Swapping residues in a minibinder for a YugN-like protein

The target was a YugN-like family protein from Bacillales.

Target sequence: MKFEQFGIENKEMKFGLLETIMAHHRFVREGQWDYERAMYDMKYEKQSTGEVFYLRIPVYAIQGEIEDRQAVVRMLTPLLGKHYYPHGVEYDEEFPPEIVKDCERRLTALLETLEK

Starting minibinder: GEPVYRLVIEYSPNFIIKTKKFKSYEEMFEYVRKLLREAREKGDKIFVNFKKDEDGNVSEVRIKIKDKNGKSLYLTLYVGMSKEEVLKLLNQ

Here is the predicted structure of the unmutated complex.
Amino acid sequence: MKFEQFGIENKEMKFGLLETIMAHHRFVREGQWDYERAMYDMKYEKQSTGEVFYLRIPVYAIQGEIEDRQAVVRMLTPLLGKHYYPHGVEYDEEFPPEIVKDCERRLTALLETLEK
Amino acid sequence: GEPVYRLVIEYSPNFIIKTKKFKSYEEMFEYVRKLLREAREKGDKIFVNFKKDEDGNVSEVRIKIKDKNGKSLYLTLYVGMSKEEVLKLLNQ
């Protein structure tokens, strides 16, 4: 599912500042294999079922390259997906209401930081 | 239910995300090989990276195709096989 209502899409900032903000909000960036984009993930694991979900925030460089703290980056629409190992991540289904509510709470807190 | 194999396609700089679903690895890899052949014929730059799971199997094949105009196509193939098997399928 997409989280379009949180005003995160199209936020622009220096990569160094973004890294600090996202780490504070407990998002994890995967190791970089290209310099044009990054993905920030929050993993949800349901202990009772073993189901795995990702709240994902894609980011791309509009000036410079990812990993350079002076690069300028743009945030894209946050996504929630369910991981079906080894069959990939599904974004087009209904998700547990408690996970959706937690995603919304985290994105609200993130937006408050981004607007400071 | 029926097995579903996912290829995620991303277009830069506009970042349009599209998931393409296949009934088999064979169909997914055939589609990807077609894209790679077309990219090579156009002189596009192709970059390949592999993400491994805890068992040492490849869980994701990550492909970036960059054209001479600076536009990128990102492919993520979700798999669960050895690197040797992935390379064999990519090179058919």

Every structure and outcome here came from computational prediction, and none was measured.

The first mutant made the swaps P3E and V4I in the binder. P3, in a loop, had no steady target contact, while V4, in the first strand, formed a backbone hydrogen bond to the target's H87. Predicted affinity was about unchanged, so the starting design remained the incumbent, the best design so far. E3 packed against H87 but I4 only grazed it, perhaps trading one contact for another.

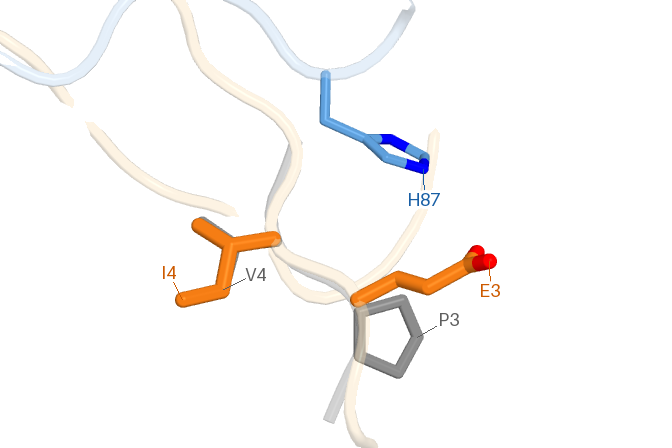
V4I and P3E beside the target's H87, with old side chains in gray, new ones in orange and target residues in blue. These views use one predicted model apiece and draw its polar contacts as dashes; the text goes by what most predictions agree on, which may be fewer bonds.

Next came R6Y and R62I. The binder's R6, in the first strand, packed on the target's H87 and G88, hydrogen-bonded to the H87 backbone and formed a salt bridge with E90. R62, in the fourth strand, paired with the target's E30 and lay against W33. The mutant ranked about level and was set aside. Y6 packed on E90 and I62 on W33, and the binder shifted its pose. New contacts, including a salt bridge from its E60 to the target's R56, may have offset the lost ones.

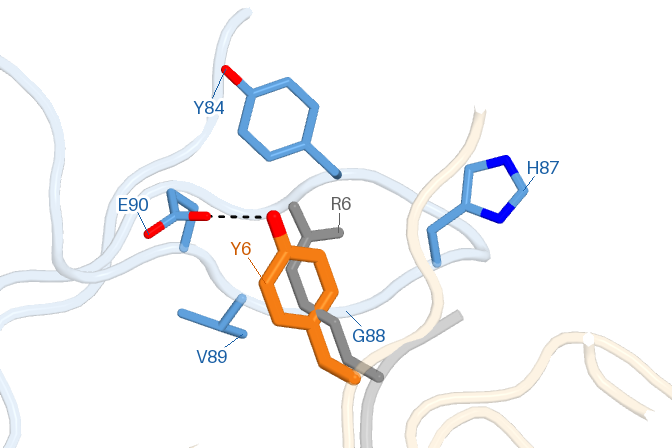
R6Y with the target's Y84, H87, G88, V89 and E90.

R6Y was then paired with V4I, changing both binder residues that hydrogen-bonded to H87. This mutant scored below the incumbent, and its placement on the target was uncertain. Each swap had been tolerated with another partner, so disturbing both sites at once may have been too much.

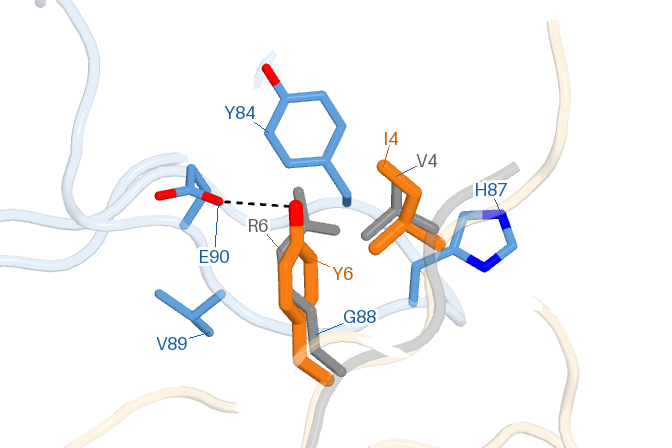
R6Y and V4I with the target's Y84, H87, G88, V89 and E90.

E30S, in the binder's first helix, came with V48I in its third strand. Neither original residue touched the target steadily. Predicted affinity hardly moved, and the incumbent stayed. The new residues also kept clear of the target, and losing a salt bridge between binder K66 and target E36 had no evident cost.

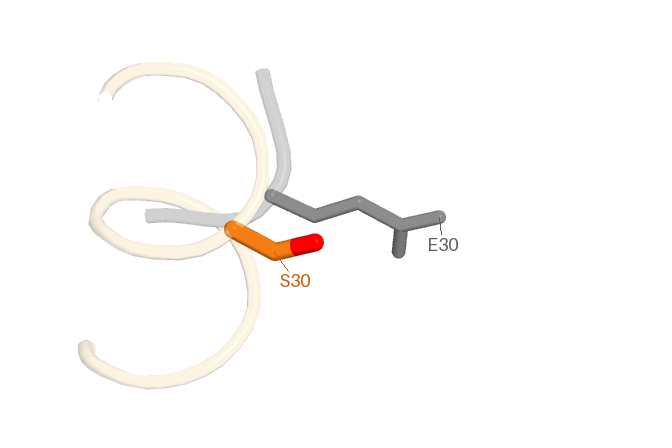
The binder's E30S, with no target residue near enough to draw.

The next mutant combined I17P and R62H. I17, in a binder loop, just brushed the target's L79, while R62 had its contacts with the target's E30 and W33. Predicted affinity increased greatly, and this became the incumbent. P17 packed on the target's L79 and Y91, and H62 kept W33 but gave up the salt bridge. The binder's R6, V8 and I16 also gained contacts with the target's Y84, Y91 and K2, respectively. Proline restricts the backbone and may have settled the loop against these hydrophobic side chains, though the swaps were not tested separately.

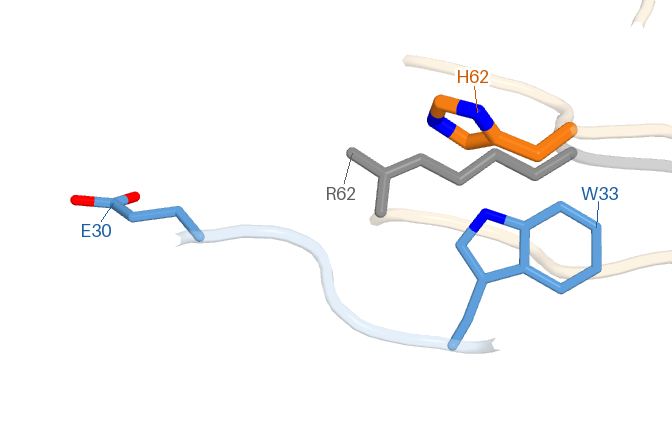
R62H with the target's E30 and W33.

Y5M and Y25V replaced a first-strand tyrosine that packed on the target's H87 and a helix tyrosine that skimmed its P86. The mutant ranked alongside the incumbent and was not kept. M5 made only faint contact with H87, and V25 had no steady partner, suggesting that neither ring was essential.

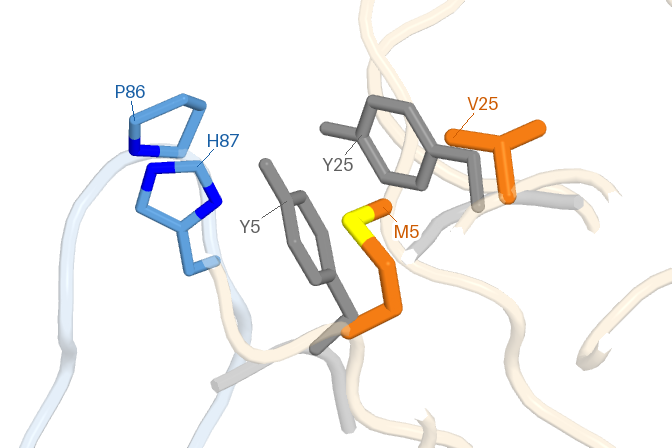
Y5M and Y25V with the target's P86 and H87.

F15M was tried with N49V. The binder's loop residue F15 rested on the target's R37, Y60 and L76, and N49, in the third strand, rested on W33. The result scored far below the incumbent. M15 still reached R37 and L76 but missed Y60, while V49 stayed on W33. A flexible methionine may fill that site less well than an aromatic ring, although losing the polar asparagine could also have mattered.

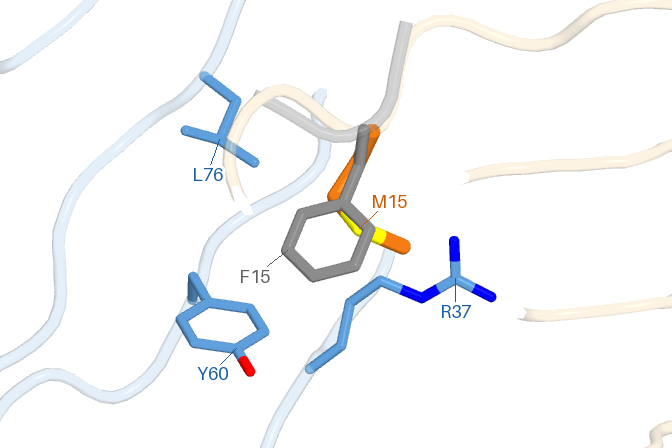
F15M with the target's R37, Y60 and L76.

Another mutant carried E10L and F47Q. E10, in the binder's first strand, formed a salt bridge with the target's R37, and F47, in the third, lightly touched W33. Predicted affinity was much lower, and no reliable binding pose emerged. Leucine cannot balance arginine's charge, which offers one explanation, but the pair left the blame unassigned.

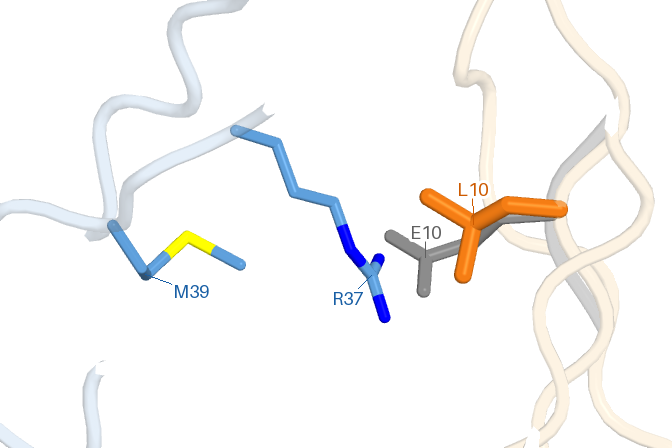
E10L with the target's R37 and M39.

Y5N and I16D followed, replacing the binder's tyrosine against the target's H87 and its loop isoleucine against K2. This mutant ranked far worse and could not be placed with confidence. Since methionine had been tolerated at position 5, suspicion fell on putting a charge into the loop, though asparagine might also have weakened the strand.

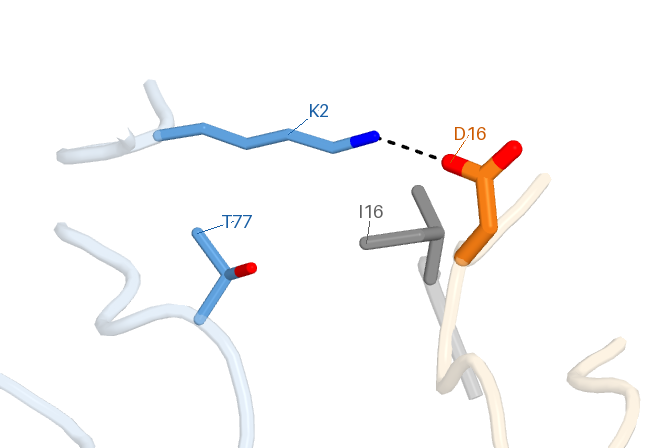
I16D with the target's K2 and T77.

I16A was then combined with K64M. Besides I16's contact with the target's K2, this involved a fourth-strand lysine that packed on W33 and formed salt bridges with D34 and E36. Predicted affinity fell steeply, again without a dependable pose. Alanine offers little packing surface and methionine has no charge for those acids, so either swap could have been responsible.

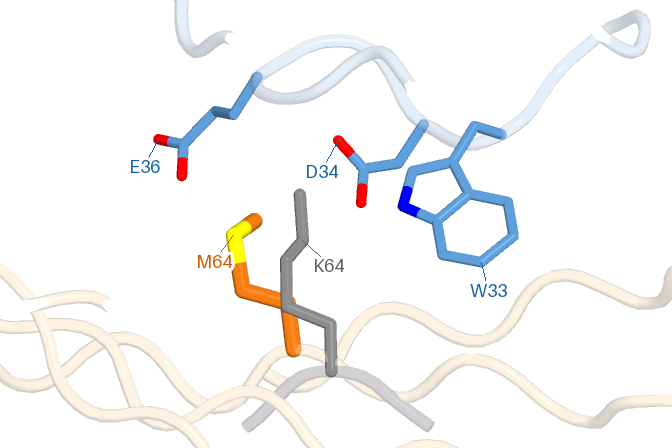
K64M with the target's W33, D34 and E36.

P3E returned alongside H62R. In the incumbent, P3 had no steady partner and H62 packed on the target's W33. The pair was expected to enhance affinity, and the mutant took over as incumbent. E3 hydrogen-bonded to the target's H87, R62 recovered its salt bridge to E30 while staying on W33, and the binder's I16 gained contact with T77. Doing better with the original arginine restored suggested that P17 had driven the earlier gain.

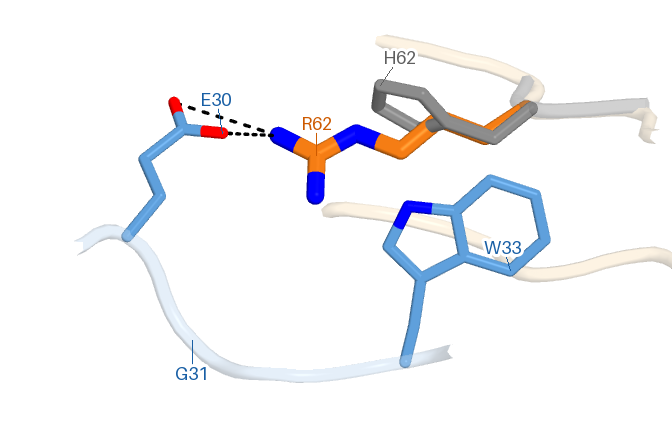
H62R with the target's E30, G31 and W33.

E3T and R6Y came next. The binder's E3 held that hydrogen bond to H87, while R6 spanned the target's Y84, H87, G88 and E90. The mutant ranked worse. T3 scarcely reached H87. Y6 made a backbone hydrogen bond with H87 and packed on G88 and V89, but lost Y84 and the E90 salt bridge. The weaker polar contacts at either position could explain the decline.

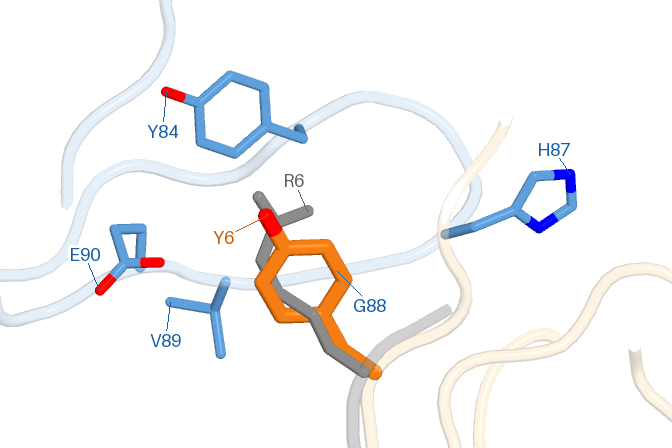
R6Y with the target's Y84, H87, G88, V89 and E90.

N49K and V79P changed the binder's asparagine on the target's W33 and a loop valine that grazed P86. Predicted affinity decreased. K49 still packed on W33, P79 had no steady contact, and the binder's R62 now sat near the target's R56. Repulsion between those arginines may have contributed, but the contacts gave no firm explanation.

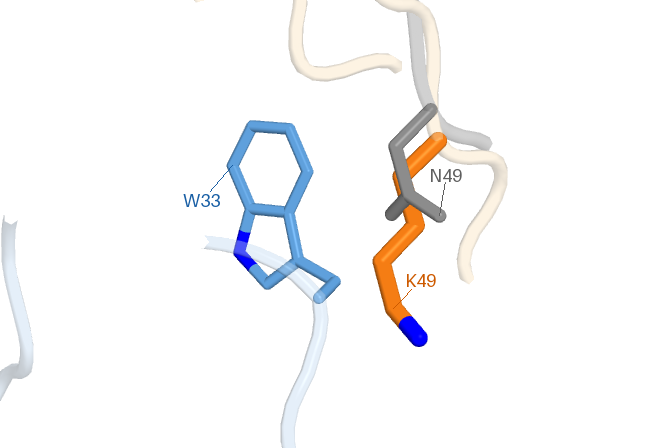
N49K with the target's W33.

R6Y was also tested with I16D, when binder R6 still spanned the target's Y84, H87, G88 and E90, and I16 packed on K2 and T77. This pair scored far below the incumbent. Y6 retained only packing on H87 and G88. D16 formed a salt bridge with K2 but lost T77. Every mutant that replaced I16 had fared badly, hinting that hydrophobic bulk mattered more there than a charge pair, although each carried a second swap.

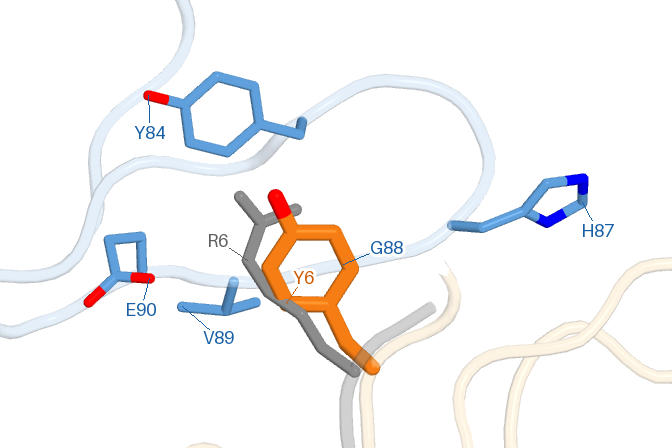
R6Y with the target's Y84, H87, G88, V89 and E90.

F47Q was revisited with R62E. The binder's F47 brushed the target's W33, while R62 packed on it and paired with the target's E30. Predicted affinity was about the same, and the incumbent stood. Q47 grazed W33 and D34. E62 stayed on W33 and brought a like charge near E30, while the binder's E60 lost a similar clash. The salt bridge at position 62 therefore looked dispensable, and the tolerance of Q47 pointed to E10L as the likelier cause of that earlier drop.

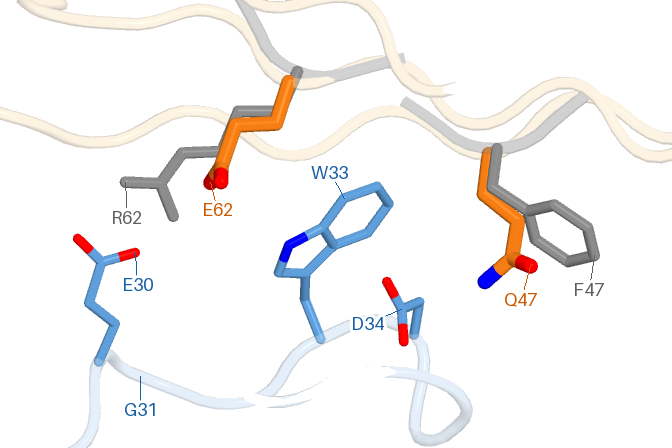
R62E and F47Q with the target's E30, G31, W33 and D34.

V4I was then joined by K52E. By now the binder's V4 only skimmed the target's H87, and K52, in the third strand, had no steady contact. The mutant ranked better and became the incumbent. I4 packed against H87, while E52 remained out of steady contact. The larger side chain may have helped, but V4I had brought no gain in earlier pairings, so the surrounding sequence or the charge reversal may also have counted.

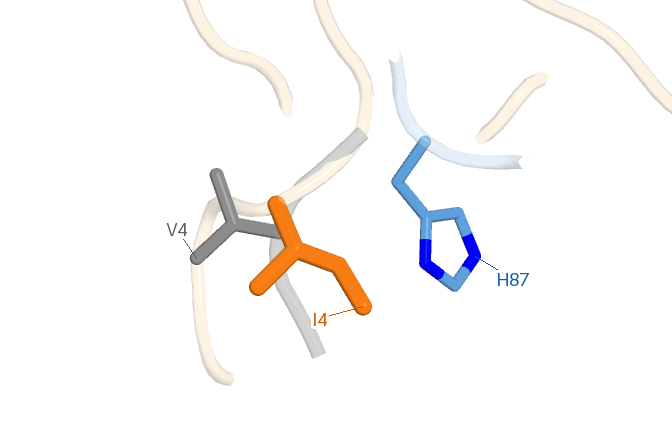
V4I with the target's H87.

That mutant was the best overall. It carried P3E, V4I, I17P and K52E, ranked far better than the start and had a confidently predicted interface.

Final sequence: GEEIYRLVIEYSPNFIPKTKKFKSYEEMFEYVRKLLREAREKGDKIFVNFKEDEDGNVSEVRIKIKDKNGKSLYLTLYVGMSKEEVLKLLNQ

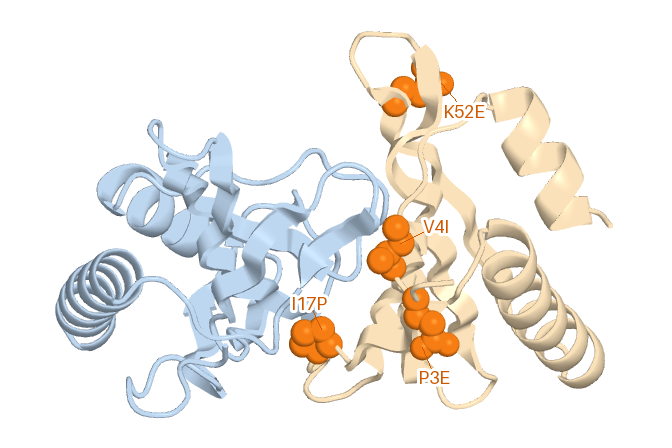
The final complex, with the target in pale blue, the binder in pale orange and side chains that differ from the start as orange spheres.

For this target, the predictions favored a hydrophobic binder loop, with aromatic F15 against the target's R37, Y60 and L76, bulky I16 against K2 and T77, and rigid P17 against L79 and Y91. Along the binder's first strand, they favored packing on the target's H87 from positions 4 and 5, an arginine at 6 reaching Y84 and E90, and an acid at 10 facing R37. The binder's K64 suited the target's W33 and its acidic neighbors D34 and E36. Position 62 was more forgiving, with every residue tried there still packing on W33.

The swaps to avoid, going by the predictions, were those that shrank or charged position 16, removed the ring at 15, neutralized 10 or 64, or replaced N49 with valine or lysine. Tyrosine at 6 never appeared in an improved mutant. Because all swaps came in pairs, these preferences remain inferences about the individual positions.